The target was a two-component system response regulator from Micrococcales, or possibly one domain of it.

Target sequence: MADREVELTAREFALLEAFVEHPEQVLSREQLLGMVWDMDFDPGSNVVDVFVRSLRSKIGSERIVTVRGVGYRLRG

Starting nanobody, numbered sequentially along the chain: QVQLQESGGGLVQAGGSLRLSCVASGRTFSIDITVWFRQAPGKERKFVAAILPRGTNDAESVKGRFTISRDNAKNTVHLQMNSLKPEDTAVYYCHSLDSAKKKIYWGKGTQVTVSS

Folding the sequences together gives this model.
């Protein structure tokens, strides 16, 4: 069945890997920038938020929880 | 084409055990991460356990009771579920992550029902 698979971009896949490696842990935007974009600083863009939205559209919005003011986590 | 099939579900009394399997078949692929999620009636899908190259992770709600393991020779991942509780009742889905192709595959799920 074709709809039991989905293809991700390299960034989306790396983002999902980060969440799976740290399940139930709230990961801040700064942590995700370091893990996925290899950045030690926040560039002042919403790049993490854009890719979380994209990932949610592909795997289901319920899988990734927004923790307002803190970051994101895998629902568990 | 990769196909995943979950099996091993069923009806069990509280305190009992079940062993779930996630079998990948089809063409050769490089799956190095498998994740189990579960979905109780009327609830969101929740993380249960994962096996990765570095090791395993499990949700706090199942820690010490569930064990995830891999048999690479058979392209199979197992979820050993011990000390089952009625709260563990759900459809269990395995998701396999293929890092080479950047694809996620999943099966139809297997029902686990734990009676009190």
């Amino acid at each position: 069945m074709a709809d039991r698979e989905v293809e991700l971009t390299a960034r989306e896949f790396a983002l999902l890997e980060a969440f799976v490696e740290h399940p139930e842990q709230v990961l801040s935007r700064e942590q995700l920038l370091g893990m996925v974009w290899d950045m030690d600083f926040d560039p002042g863009s919403n790049v993490v938020d854009v890719f979380v939205r994209s990932l949610r559209s592909k795997i289901g919005s319920e899988r990734i929880v927004t923790v307002r003011g803190v970051g994101y986590r895998l629902r568990g | 084409q990769v196909q995943l099939q979950e099996s091993g579900g069923g009806l069990v009394q509280a305190g009992g055990s079940l062993r779930l399997s996630c079998v990948a078949s089809g063409r050769t692929f490089s799956i190095d991460i498998t994740v189990w999620f579960r979905q109780a009636p009327g609830k969101e899908r929740k993380f249960v356990a994962a096996i990765l190259p570095r090791g395993t992770n499990d949700a706090e709600s199942v820690k010490g009771r569930f064990t995830i393991s891999r048999d690479n020779a058979k392209n199979t991942v197992h979820l050993q579920m011990n000390s089952l509780k009625p709260e563990d009742t759900a459809v269990y889905y395995c998701h396999s992550l293929d890092s080479a192709k950047k694809k996620i595959y999943w099966g139809k799920g297997t029902q686990v029902t734990v009676s009190s």

All structures and binding outcomes here came from computational predictions, and none was measured.

When K102E was introduced into the starting nanobody, the predicted verdict for binding was severe impairment. K102, in CDR3, had formed a backbone hydrogen bond with target L8 and rested against A10 and F13. With glutamate there, no reliable complex could be modelled. The nearby target surface carried several acidic residues, so an added negative charge may have been repelled.

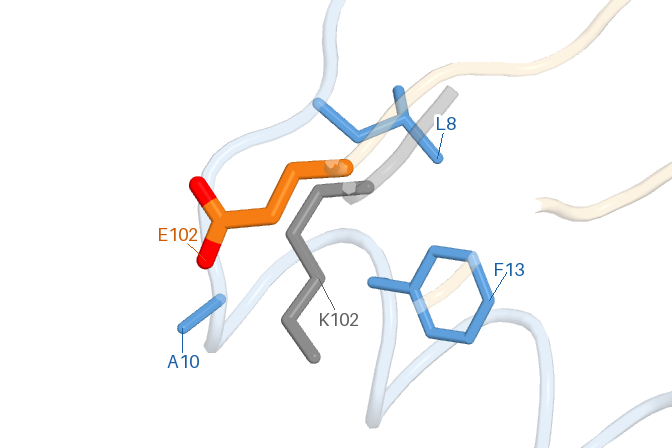
K102E beside target L8, A10 and F13, with the old side chain in gray, the new one in orange and target residues in blue. Only one of the repeated predictions is pictured each time, with dashes for its possible hydrogen bonds; the description keeps to bonds found in a majority of the models.

With I104V applied, predicted binding persisted essentially unchanged. I104, also in CDR3, had hydrogen-bonded backbone to backbone with target V6 and packed against V6, L8 and L16. Valine, shorter by one carbon, gave up the V6 packing but kept the rest, probably because it preserved the branched, nonpolar shape. The starting sequence remained the baseline.

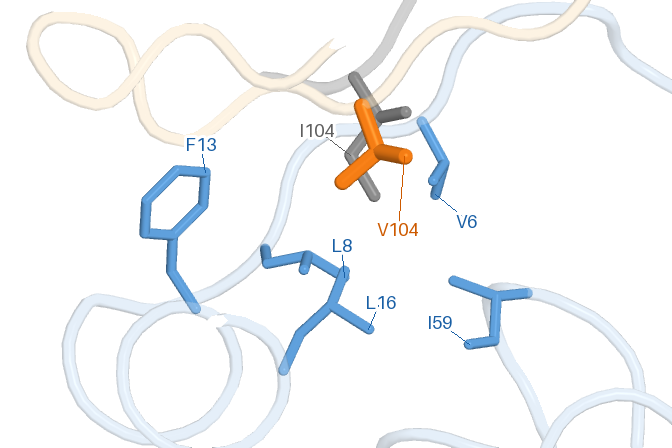
I104V among target V6, L8, F13, L16 and I59.

The model suggested that L97I/Y105W left affinity far lower than before. In CDR3, L97 had lain against target F13 and L16, whereas isoleucine reached only F13. Tryptophan at 105 leaned on target E5 as tyrosine had. Branching closer to the backbone may have spoiled the fit at 97, but the bulkier ring at 105 could also have contributed.

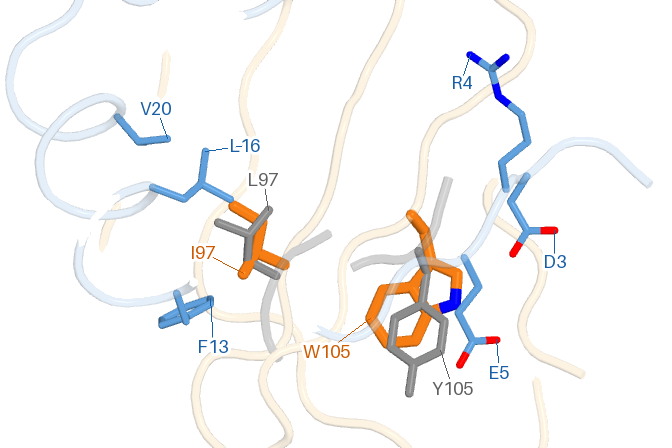
L97I/Y105W with target R4, E5, F13, L16 and V20.

For L97D/I104K, the computed binding verdict was much worse, and no dependable pose emerged. Both original side chains had rested on the nonpolar patch around target L16. Burying a charge costs it favorable interactions with water, so either substitution could plausibly have disrupted this region.

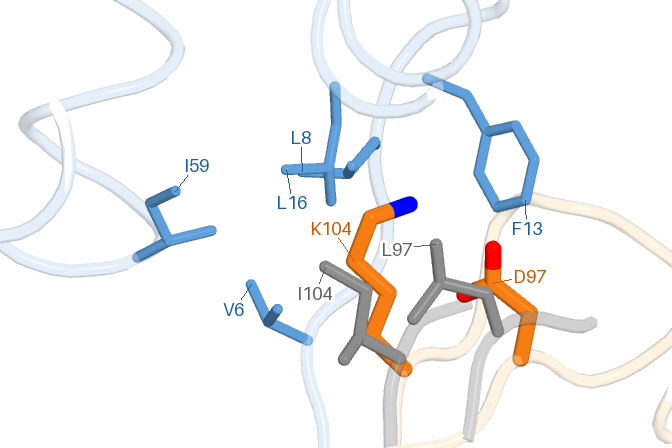
L97D/I104K laid onto the baseline pose, near target V6, L8, F13 and L16.

Introducing L97G/Y105F brought a predicted impairment. Glycine, having no side chain, lost target L16 and only grazed F13, although binder I104 now touched F13. Phenylalanine at 105 kept the packing on target E5. Lost nonpolar contact at 97 was a plausible cause, but the contacts did not explain why this design suffered less than L97I/Y105W.

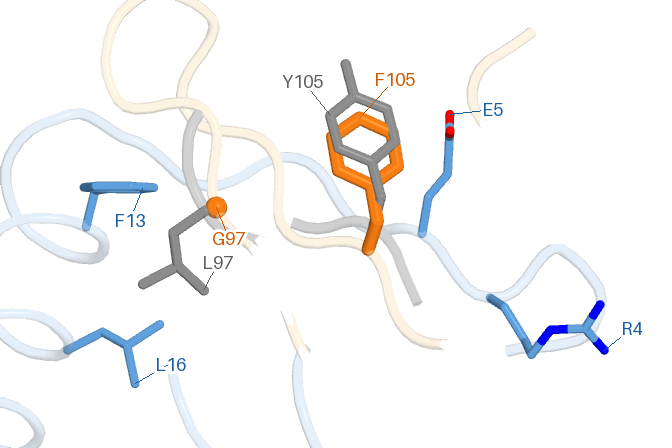
L97G/Y105F with target R4, E5, F13 and L16.

When Y105R was applied, modelled binding stayed about the same. Arginine retained the tyrosine's packing against target E5 and added a salt bridge to it. Binder K103 already paired with that glutamate, which may have limited the value of another positive partner. The substitution was not carried forward.

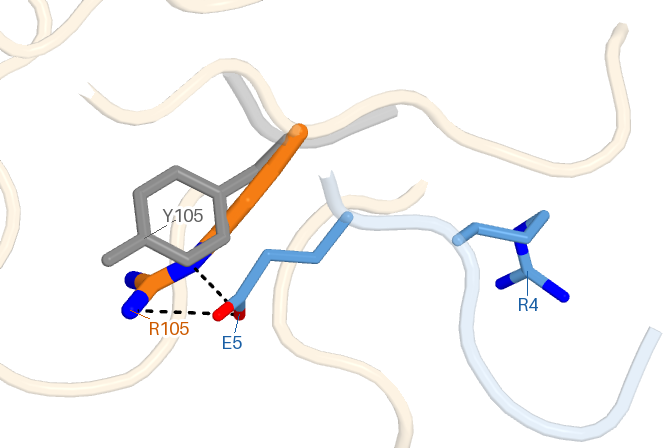
Y105R beside target R4 and E5.

According to the model, L52F/L97F lowered affinity sharply. L52, in CDR2, had packed against target V20 and E21, but phenylalanine there made no lasting contact. Phenylalanine at 97 kept target F13 and L16 and also reached V20. That wider reach did not rescue the design, and the loss at 52 could not be separated from possible crowding at 97.

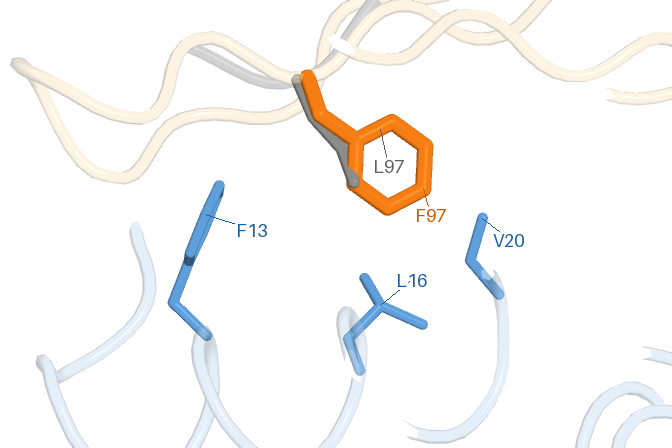
The L97F substitution against target F13, L16 and V20.

The predicted verdict on I33V/D98F was a large loss of binding, with no trustworthy placement of the nanobody. I33, in CDR1, had touched target E17, while D98, in CDR3, had only brushed F13. These modest contacts did not account for so large an effect. Replacing aspartate with a bulky ring might have altered the loop's shape, but neither substitution was tested alone.

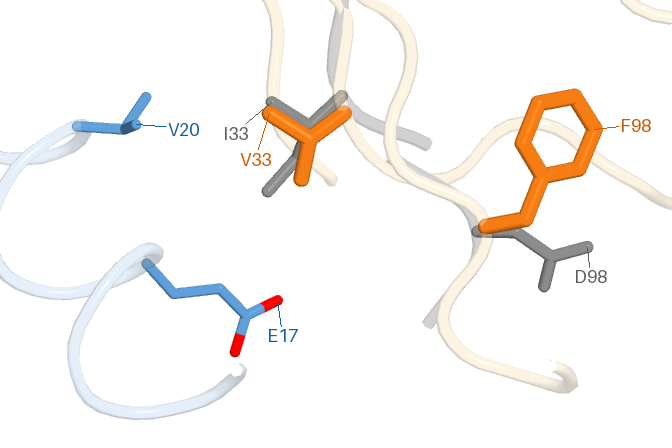
I33V/D98F near target E17 and V20.

Once I104Q was introduced, binding was predicted to be badly impaired, and the complex could no longer be modelled with confidence. Glutamine would have placed a polar amide where isoleucine had met target V6, L8 and L16, side chains that offer no hydrogen-bonding partners. Together with the tolerance of valine, this suggested that nonpolar character mattered more at 104 than exact length.

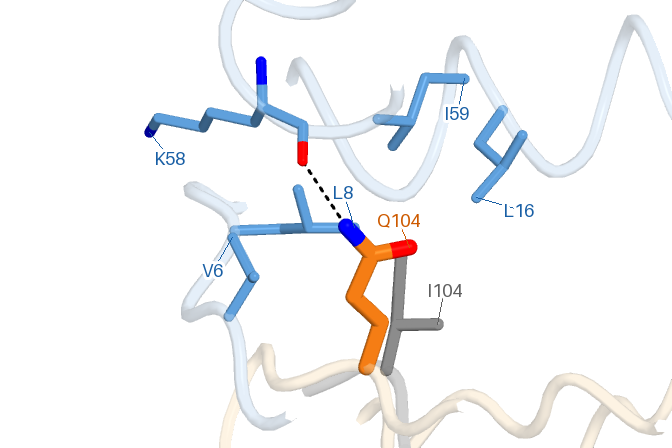
I104Q among target V6, L8, L16 and I59.

With S99M/I104M applied, the association was expected to weaken. Methionine at CDR3 position 99 touched target F13, as serine had. At 104, methionine kept the backbone bond and the packing on target V6 and L16, but exchanged L8 for I59. A flexible, unbranched chain may have fitted less well than isoleucine or valine, although the substitution at 99 could have shared the blame.

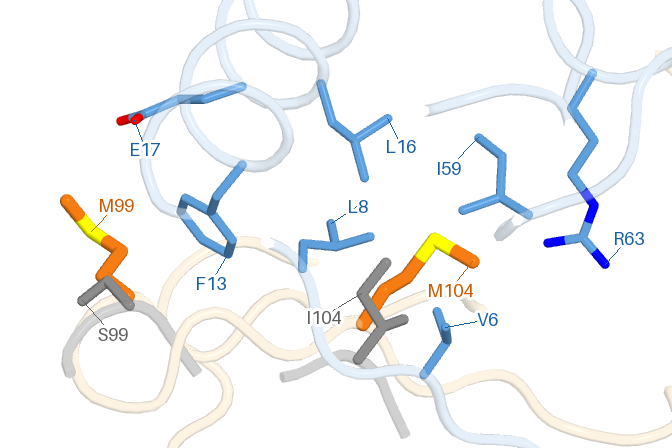
S99M/I104M with target V6, L8, F13, L16 and I59.

The model indicated that L97K/K103L left affinity far below the baseline, and it found no convincing pose. Lysine brought a charge to the position that had covered target F13 and L16. Leucine removed the charge of K103, which had formed a salt bridge with target E5 and lain along E7. Either mismatch might have been enough.

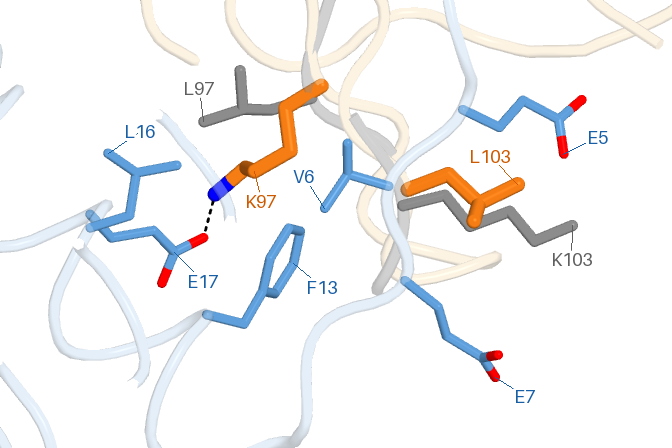
L97K/K103L near target E5, E7, F13 and L16.

For D98R/Y105P, the computed verdict was again much worse, with the binding pose left uncertain. Arginine reversed the charge at a position that had scarcely met target F13. Proline replaced the tyrosine on target E5, between binder I104 and W106, whose backbones bonded to target V6 and R4. Its rigid ring and missing amide hydrogen may have distorted this strand pairing, though D98R could not be excluded as the cause.

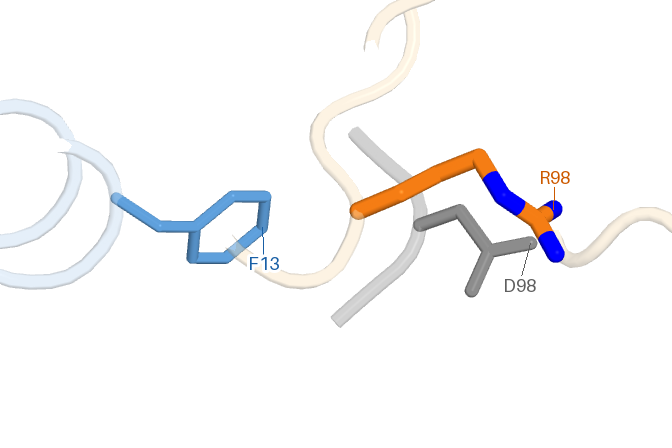
D98R laid onto the baseline pose, near target F13.

When N57R was introduced, the predicted verdict for binding was improvement. N57, in CDR2, had hydrogen-bonded to the backbone of target V20 and E21 and packed against P23. Arginine lost the V20 bond, kept the other contacts and added a salt bridge with E21. Its long, positively charged side chain apparently suited this acidic end of a target helix. This design became the baseline.

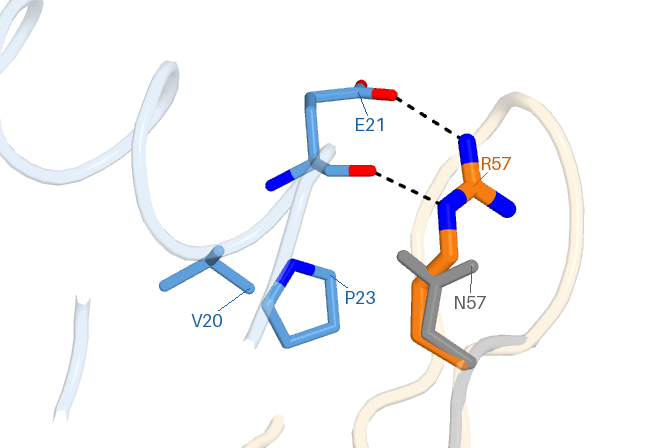
N57R beside target V20, E21 and P23.

Applying K102H to the new baseline left expected binding about where it was, and lysine was retained. Histidine preserved the backbone bond to target L8 and the packing on A10 and F13. Since histidine is mostly neutral, position 102 seemed not to require a positive charge, even though it had not tolerated glutamate.

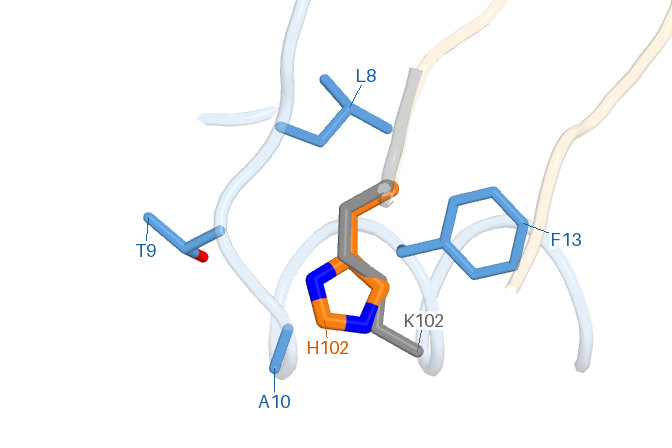
K102H with target L8, T9, A10 and F13.

The model suggested that L52S reduced affinity. Serine hydrogen-bonded to target E21 but gave up the leucine's packing on V20 and E21. Framework contacts shifted as well, with binder F47 leaving target L74 and binder E44 gaining a salt bridge to R75. The new polar contacts apparently did not make up for the lost packing, so leucine stayed.

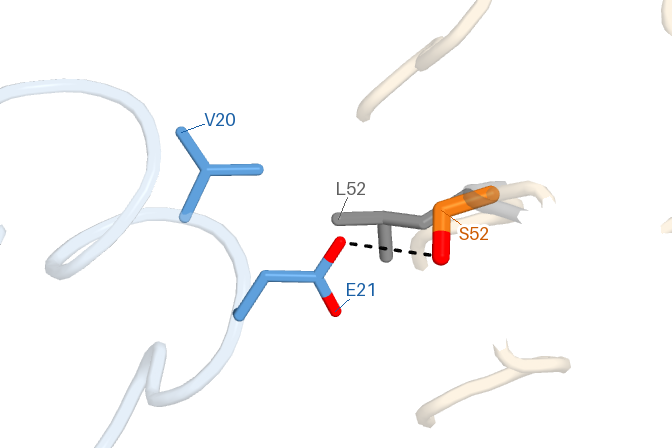
L52S beside target V20 and E21.

For I31T/S99R, the predicted binding verdict was an improvement. Position 31, in CDR1, had no persistent target contact with either side chain. Arginine at 99 kept the serine's contact with target F13 and extended to E17, packing against it and forming a salt bridge. This made S99R the likelier source of the gain, although it was not isolated. Both substitutions joined N57R in the baseline.

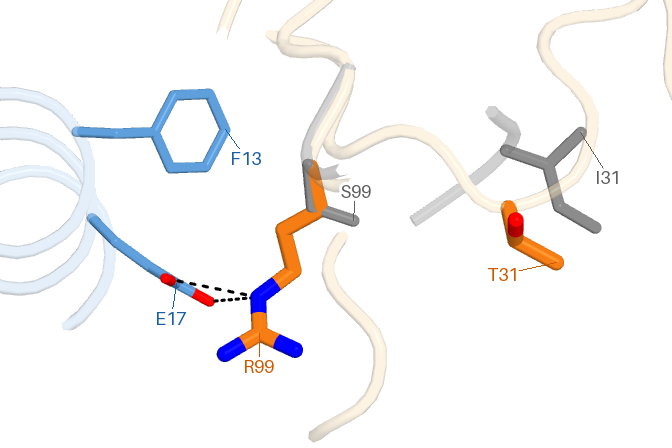
I31T/S99R with target F13 and E17.

When K102H was introduced into this updated baseline, the computed verdict was no appreciable change. Histidine again reproduced the lysine's contacts with target L8, A10 and F13. A salt bridge appeared elsewhere, between binder R54 and target E21, without an evident benefit. The substitution was not adopted.

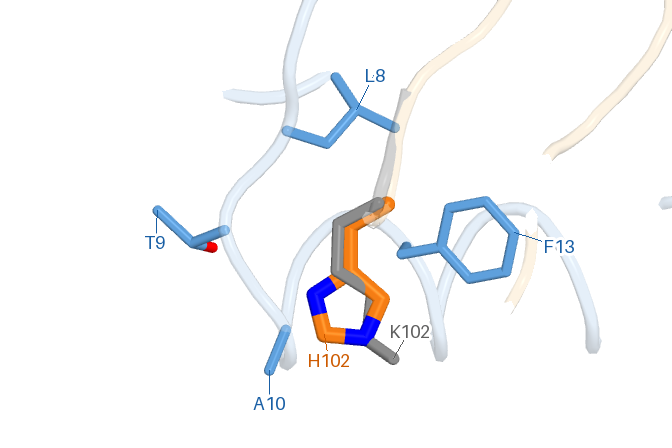
K102H in the updated baseline, with target L8, T9, A10 and F13.

With K102H/I104V applied together, predicted binding also held steady, and the baseline was kept. Histidine maintained the contacts at 102. Valine retained the backbone bond to target V6 and the packing on L8, but no longer packed against V6 or L16. As with I104V alone, a smaller nonpolar side chain seemed sufficient without offering an advantage.

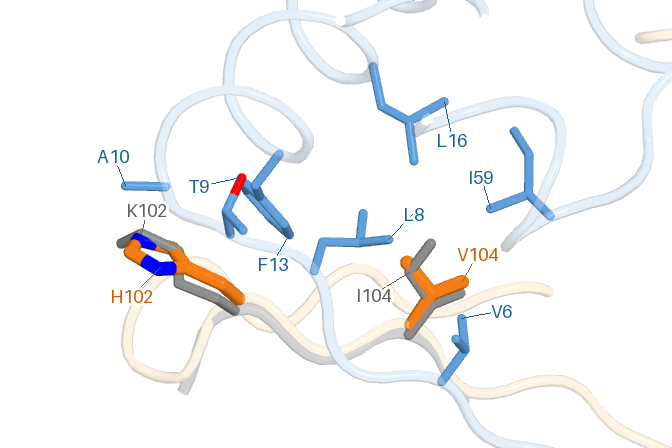
K102H/I104V with target V6, L8, A10, F13 and L16.

The best design overall was I31T/N57R/S99R, which had a confidently modelled interface and was predicted to bind better than the starting nanobody.

Final sequence: QVQLQESGGGLVQAGGSLRLSCVASGRTFSTDITVWFRQAPGKERKFVAAILPRGTRDAESVKGRFTISRDNAKNTVHLQMNSLKPEDTAVYYCHSLDRAKKKIYWGKGTQVTVSS

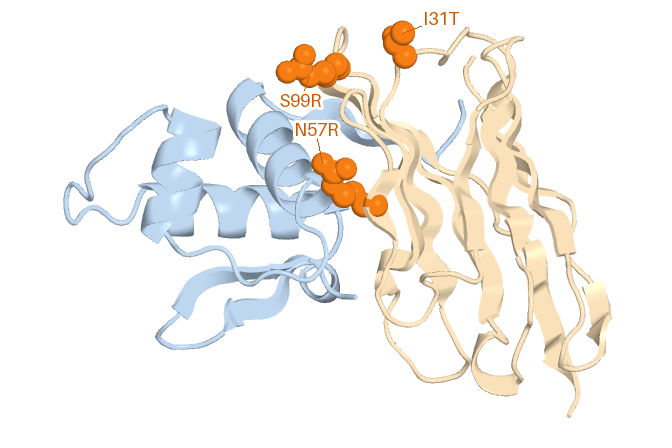
The whole final complex, with the target in pale blue, the binder in pale orange and the side chains changed by I31T/N57R/S99R as orange spheres.

The predictions favored a binder that paired with the target's N-terminal strand and covered the nonpolar surface beside it. The backbones of binder positions 102, 104 and 106 bonded to target L8, V6 and R4. Position 104 was best served by a branched nonpolar side chain, isoleucine or valine, and position 52 by leucine against target V20 and E21. Leucine also remained the choice at 97, over target F13 and L16, although every alternative there came with a second substitution. Binder V35, F37 and F47 extended the nonpolar contact to target V20, P23 and L74, but were never varied.

Around this core, the predictions favored long, positive side chains that reached target glutamates while preserving the existing packing: arginine at 57 for E21 and, less certainly, arginine at 99 for E17. K103 already served target E5, and an additional arginine at 105 gained nothing. Position 102 accepted lysine or histidine. The clearest things to avoid were a negative charge at 102, a polar side chain at 104 and a small polar one at 52. Paired substitutions also cautioned against charges at 97 or 104, replacement of D98 and proline within the paired strand.